Client: The target is an MmcQ/YjbR family DNA-binding protein from Enterococcaceae. Its site mixes aromatic and sulfur-containing side chains with lysines and polar loop residues, so a binder must cover greasy surface while accommodating charges and hydrogen-bonding groups.

The target sequence is MKDKIQYLKEEANKWPGATVVYREDWDCDYFGIEKKCFCMLGTNKAGDWVMTVKGDPEENEVLREQYPDVVPGYYANKTHWNSFLLENSSFTEEQLATFLRTSYVLVLGKLPKKLQLKYK

The starting minibinder, 83 residues long, is GLLSARELRDALDELLEEARFNLTPEEAKRVVEAVKRQLPGGATQAQVDEALRRVMTAAGVSEDDQQEIVESFEEIVAEAAAQ

Predicted starting complex, target first:
Amino acid sequence: MKDKIQYLKEEANKWPGATVVYREDWDCDYFGIEKKCFCMLGTNKAGDWVMTVKGDPEENEVLREQYPDVVPGYYANKTHWNSFLLENSSFTEEQLATFLRTSYVLVLGKLPKKLQLKYK
Amino acid sequence: GLLSARELRDALDELLEEARFNLTPEEAKRVVEAVKRQLPGGATQAQVDEALRRVMTAAGVSEDDQQEIVESFEEIVAEAAAQ
């Protein structure tokens, strides 16, 4: 588990404008660009690791229908955010990084155009 | 069913958690508090939605973020009403 968490954080830190900061008040790693969140990575109340990321609403529904380890985003907009339960994940760490990358691209794409160009 | 004004205010407090995906904690707190101050004692959900949009517009929140936040609030309200 620690290696998977470290891998996801290291991959995201490579992306232009991306930062990963531990938020003590939420007890999670906050992944952001220009003060906008693209991932929250932490434990649920049971102590299980969860990666919550933004996705396309239709794709979010398809994933939730196909995989029991994908649920509507915890404490998040249920249309735009999915939570990935990492303890018995259906996905490799590389596949999880792809979902994380998709979230980053979606959030980046909603920034003002000037800021989008800054992080090409 | 329909939520009372008190239940709508409780839903606004729950929104604080979900708004962290779009706003800083400080911005989210300011928005929710400003909306609560503008609401009449018998506020409807439509009045809360309008106040959310008005307050966020004044705070410089993008239309895309406003839409996501209002959708989050409506989902919170719908879940509360179904119980």

Consultant: All structures and binding outcomes here are predicted by a model, and none is an experimental result. Each round makes replacements in the parent, the best design so far, and is judged against it. Replaced residues are always the binder's, and the partners they touch are the target's.

Client: What does E75D do? Glu75, on helix 4, only grazes target Lys78 and Thr79.

Consultant: Predicted binding is about the same, and the parent stays. Asp75 just brushes Lys78, so shortening a loosely engaged acid seems to cost little.

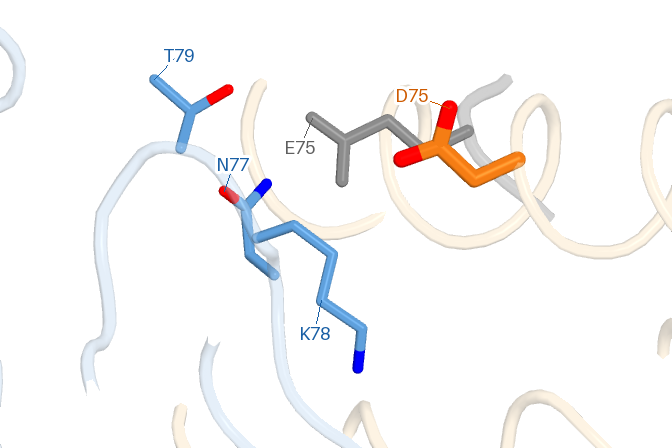
E75D near target Asn77, Lys78 and Thr79, with the old side chain gray, the new one orange and target residues blue. The close-ups each come from a single predicted structure, whose polar contacts are dashed; some don't hold up in repeat predictions, and the text doesn't count them.

Client: And E18F with E68Y? Glu18 on helix 1 rests against target Tyr75 and Ala76 and pairs with Lys78. Glu68 on helix 4 has a salt bridge to Lys54, a backbone hydrogen bond with Asn77 and contact with His80.

Consultant: This is a far poorer predicted binder, with no reliable placement on the target. Trading two salt bridges for bulky rings is a plausible cause, but the two effects cannot be separated.

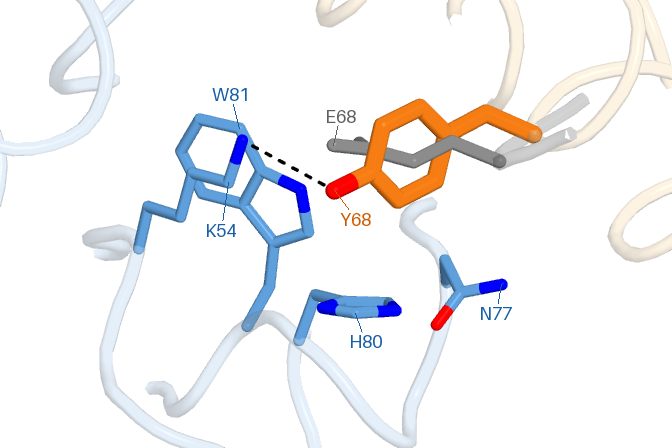
E68Y with target Lys54, Asn77, His80 and Trp81.

Client: Glu17 on helix 1 hardly reaches target Tyr75. How does E17I fare?

Consultant: It is predicted to bind better and becomes the parent. Ile17 sits against Tyr75, whose ring probably suits a branched hydrocarbon better than a carboxylate.

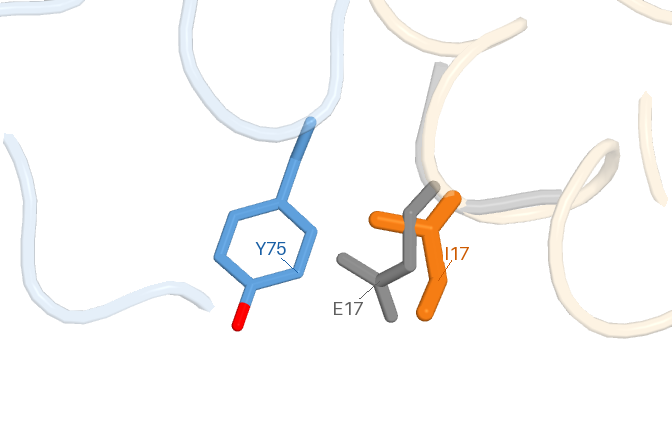
E17I beside target Tyr75.

Client: Ser72 on helix 4 hydrogen-bonds to target Asn77. What about S72T?

Consultant: It is inferior by the score and is not kept. Thr72 retains the bond and adds packing against Asn77, while binder Glu68 gains a hydrogen bond to Trp81. These contacts do not explain the decline.

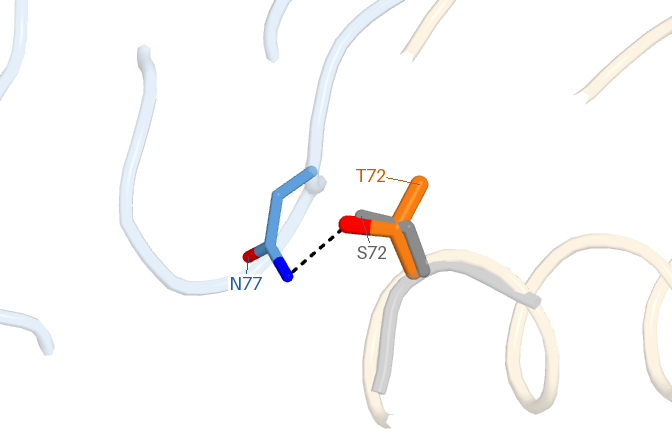
S72T beside target Asn77.

Client: Suppose S72T comes with E75Q. In this parent, Ser72 bonds to target Asn77, and Glu75 hydrogen-bonds to Thr79 and the Lys78 backbone.

Consultant: The pair is predicted to stabilize the complex, and both carry forward. Those bonds persist, both new residues lie against Asn77, and Gln75 also meets Lys78. Binder Phe21 gains a backbone-to-backbone bond with Cys37, and Glu68 adds contacts with Asn77 and Trp81, though Glu18 loses its salt bridge. Since S72T alone is unfavorable, Gln75 appears to make the difference, perhaps because a neutral amide settles more easily against this loop.

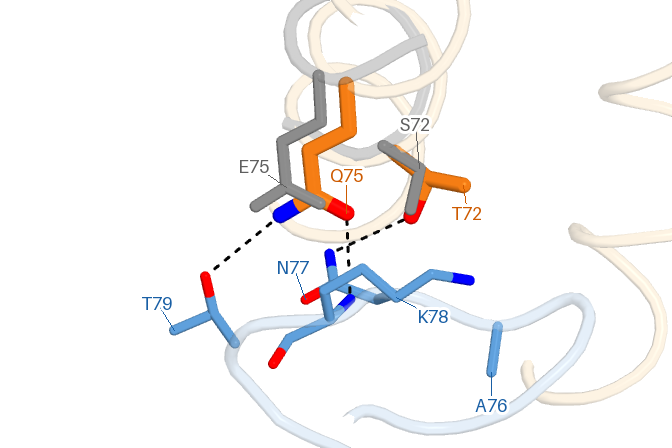
E75Q and S72T with target Ala76, Asn77, Lys78 and Thr79.

Client: What of I17K with R20M? Ile17 covers target Tyr75, and Arg20, also on helix 1, lies against Trp26 and Met40.

Consultant: By the model, this variant is much less likely to bind. Met20 still touches both partners, but Lys17 only skims Tyr75, and binder Phe21 loses its backbone bond. Uncovering the tyrosine may contribute, as may removing arginine's charged end.

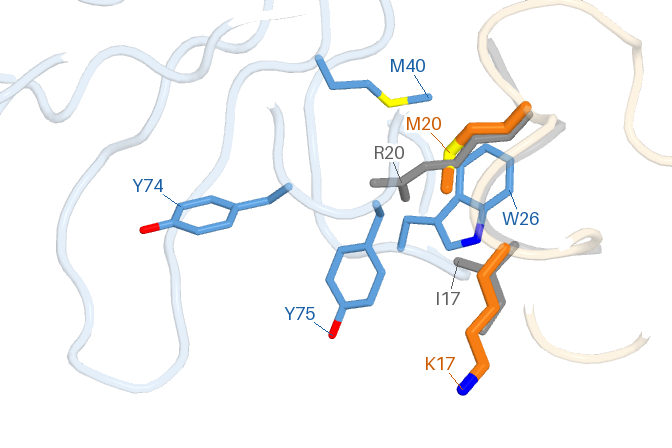
R20M and I17K with target Trp26, Met40, Tyr74 and Tyr75.

Client: Next is F21P with T72S. Phe21 on helix 1 nestles among target Cys37, Met40, Thr52, Ala76 and Trp81, while Thr72 touches and bonds to Asn77.

Consultant: They are predicted to destabilize the complex greatly. Pro21 loses Cys37 and Thr52, and Ser72 keeps only its hydrogen bond. Proline probably underfills the pocket and may distort the helix, although its share of the loss is not isolated.

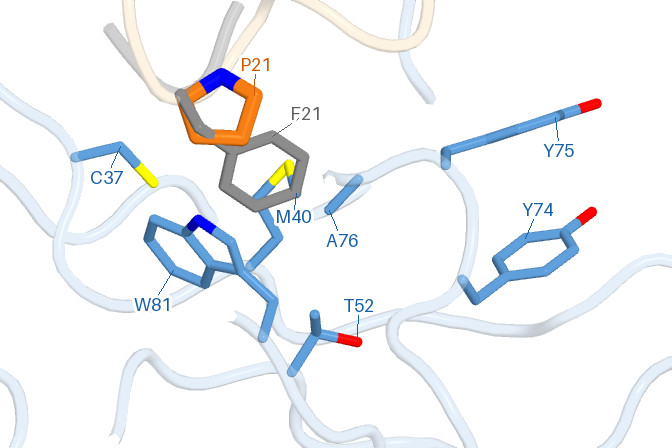
F21P amid target Cys37, Met40, Thr52, Ala76 and Trp81.

Client: How about R20W alone, where arginine leans on target Trp26 and Met40?

Consultant: It is predicted to bind far worse, and no dependable bound arrangement emerges. A rigid indole may not fit where the flexible arginine does, despite the greasy neighbors.

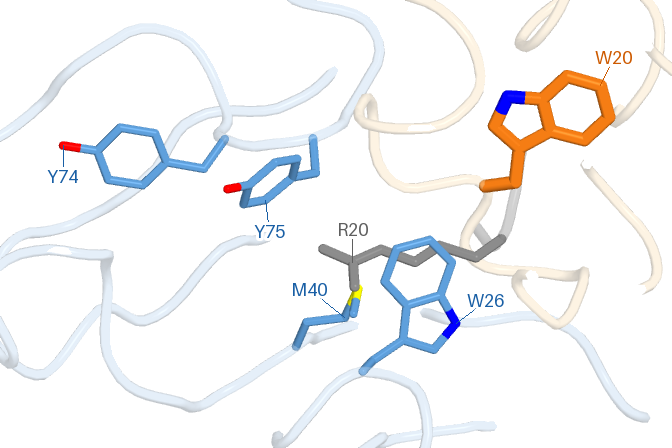
R20W with target Trp26, Met40, Tyr74 and Tyr75.

Client: And E18S with F21Q? Glu18 now touches target Tyr75 and Ala76, and Phe21 occupies its pocket.

Consultant: That gives a poorer predicted binder. Ser18 touches Tyr75 alone, and Gln21 keeps Cys37, Ala76 and Trp81 but loses Met40, Thr52 and the backbone bond. A polar amide is probably a weak substitute for a ring in this largely nonpolar pocket, though two things change at once.

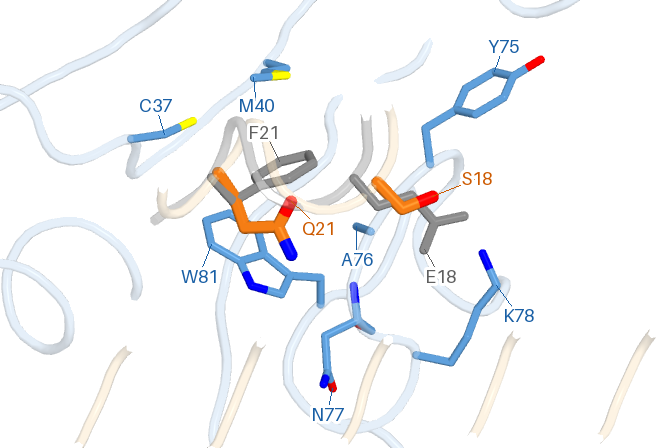
F21Q and E18S with target Cys37, Met40, Tyr75, Ala76 and Trp81.

Client: Pro25 on helix 2 contacts target Trp26. What happens with P25W?

Consultant: The model makes it less likely to bind. Trp25 still meets Trp26 but finds no new partner, and binder Phe21 loses its backbone bond. The added bulk may nudge the neighboring helix.

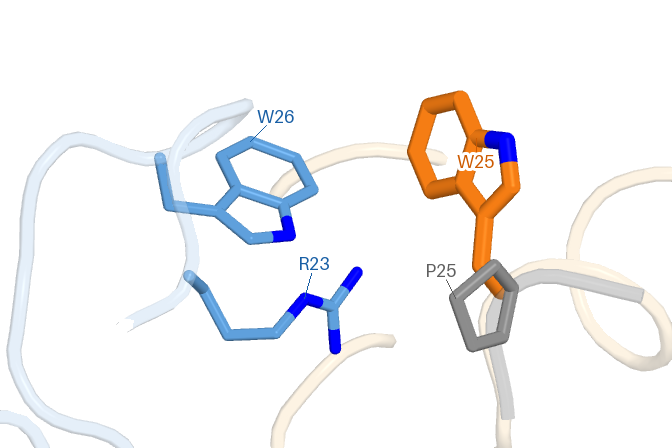
P25W near target Arg23 and Trp26.

Client: Take E18K with R20M. Glu18 adjoins target Tyr75 and Ala76, and Arg20 adjoins Trp26 and Met40.

Consultant: By the score, the result is far inferior. Lys18 keeps its packing but brings a positive charge close to target Lys78, and Met20 misses Met40. Repulsion and lost packing could both matter, despite a new salt bridge from binder Glu79 to Lys78.

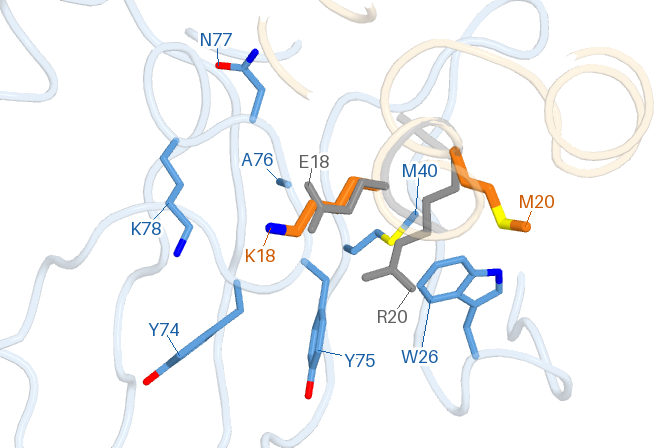
R20M and E18K with target Trp26, Met40, Tyr75, Ala76 and Lys78.

Client: Asp65 on helix 4 forms a salt bridge with target Lys36. What does D65Y do?

Consultant: It is predicted to destabilize the complex. Tyr65 lies against Lys36 and Lys110, binder Glu27 takes up the pairing with Lys36, and binder Phe21 loses its backbone bond. A direct charge pair apparently serves this position better than aromatic packing.

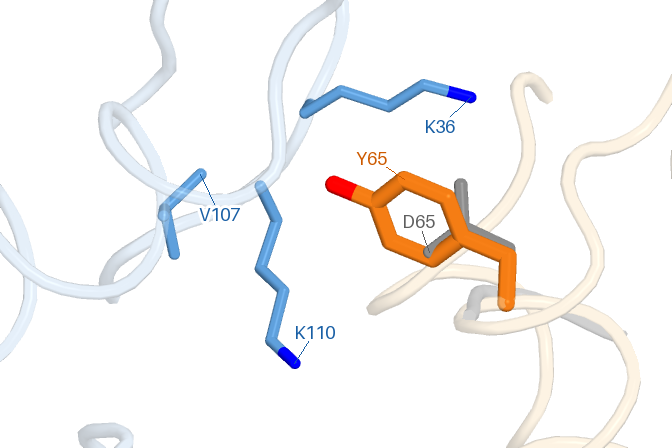
D65Y with target Lys36, Val107 and Lys110.

Client: What about E68D? Glu68 pairs with target Lys54, touches Asn77 and His80, and has hydrogen bonds with Asn77 and Trp81.

Consultant: Predicted binding is much worse. Asp68 makes only glancing contact with Lys54, Asn77 and His80. The charge is unchanged, so the likely issue is reach, as aspartate is one methylene shorter.

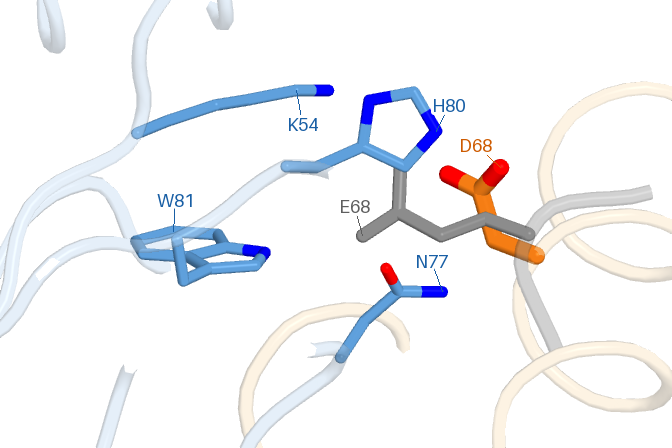
E68D with target Lys54, Asn77, His80 and Trp81.

Client: And Q38E? Gln38 on helix 2 has no lasting contact with the target.

Consultant: It is about level by the score, so the parent stands. Glu38 also finds no steady partner, which probably explains why the extra charge matters little.

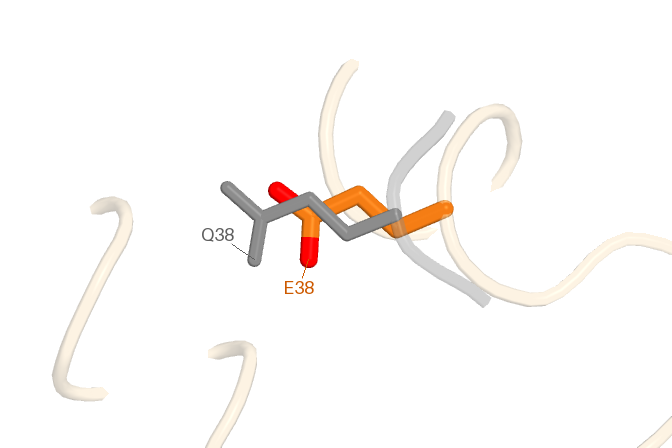
Q38E, with no target residue near enough to draw.

Client: How does E68D fare alongside E71Y? Glu68 holds its network around target Lys54, and Glu71, on the same helix, hydrogen-bonds to His80.

Consultant: This variant is far less likely to bind, by the model, which cannot place it with confidence. E68D is already very unfavorable alone. Tyr71 does not rescue it, and its own effect is unclear.

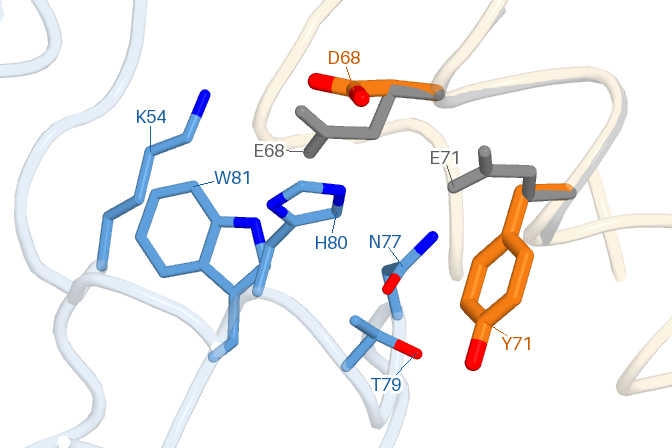
E68D and E71Y laid onto the parent's pose, near target Lys54, Asn77, Thr79, His80 and Trp81.

Client: What does E18S do by itself, replacing the glutamate against target Tyr75 and Ala76?

Consultant: It is superior by the score and becomes the parent. Ser18 hydrogen-bonds to the Tyr75 backbone, though binder Gln75 no longer rests on Asn77. A short hydroxyl may fit here better than an acid that has lost its salt bridge. This also points to F21Q as the liability in the earlier pairing.

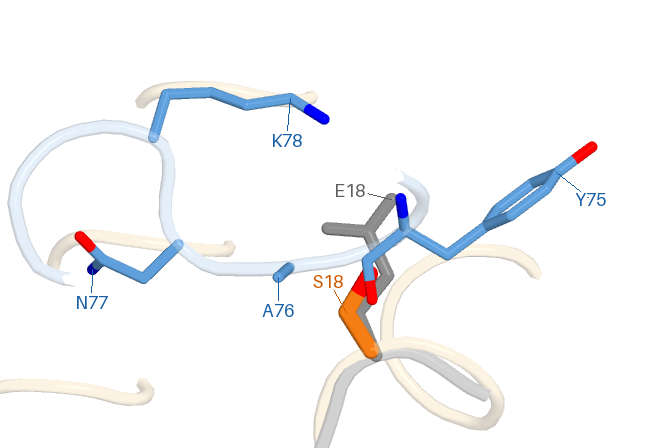
E18S with target Tyr75, Ala76, Asn77 and Lys78.

Client: Consider F21R with E68R. Phe21 sits in the pocket lined by target Met40 and Trp81, and Glu68 pairs with Lys54.

Consultant: Together they make a much poorer predicted binder, with no trustworthy bound structure. One arginine would presumably bury a charge in the greasy pocket, and the other would face a lysine. Either could be responsible.

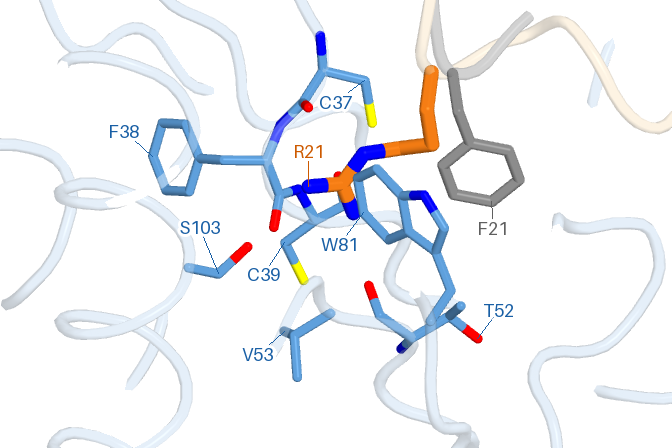
F21R laid onto the parent's pose, near target Cys37, Cys39, Thr52 and Trp81.

Client: And F21W, where phenylalanine touches target Cys37, Met40, Thr52, Ala76 and Trp81?

Consultant: It is predicted to bind about equally well, so Phe21 stays. Trp21 keeps those partners, adds Cys39 and bonds to the backbones of Cys37 and Tyr75. The pocket seems to accept a larger ring, but the extra contacts bring no clear gain.

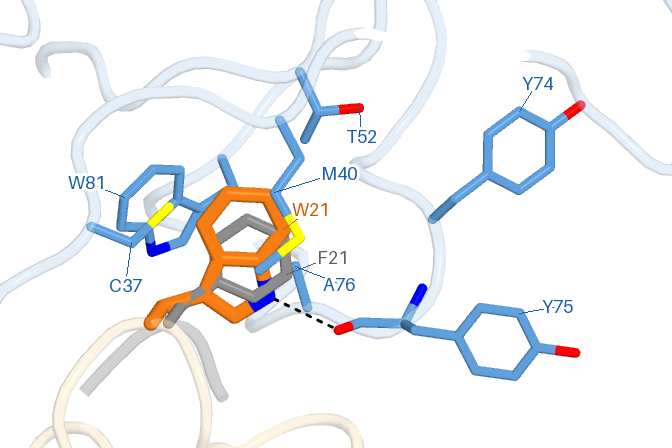
F21W amid target Cys37, Met40, Thr52, Tyr75, Ala76 and Trp81.

Client: Which design is best overall?

Consultant: The one carrying E17I, E18S, S72T and E75Q. It is predicted to bind far better than the start, with a confidently modelled interface.

Its sequence is GLLSARELRDALDELLISARFNLTPEEAKRVVEAVKRQLPGGATQAQVDEALRRVMTAAGVSEDDQQEIVETFEQIVAEAAAQ

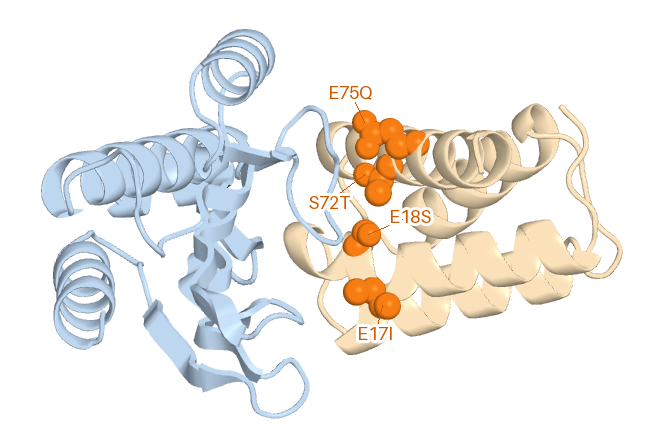
The whole final complex, with the target pale blue, the binder pale orange and side chains that differ from the start as orange spheres.

Client: What does this target want from a binder?

Consultant: On binder helix 1, the predictions favor an aromatic ring at 21, either phenylalanine or tryptophan, in the pocket around target Met40 and Trp81. They favor isoleucine at 17 against target Tyr75, serine at 18 bonding to that tyrosine's backbone, and arginine at 20 across Trp26 and Met40. Nearby, compact Pro25 on the binder is preferred to tryptophan.

On helix 4, they favor glutamate at 68, long enough to reach target Lys54 and Trp81, and aspartate at 65 facing Lys36. Binder Asp64 also pairs with Lys110, though no round tests it. Threonine at 72 and glutamine at 75 are favored together along the target loop from Asn77 to Thr79.

The predictions argue against shortening the acid at 68, putting glutamine at 21, adding threonine at 72 alone, or placing bulky rings at 20, 25 or 65. Proline or arginine at 21, lysine at 17 or 18, methionine at 20, and tyrosine or arginine at 68 also look unfavorable, though that evidence comes only from paired replacements.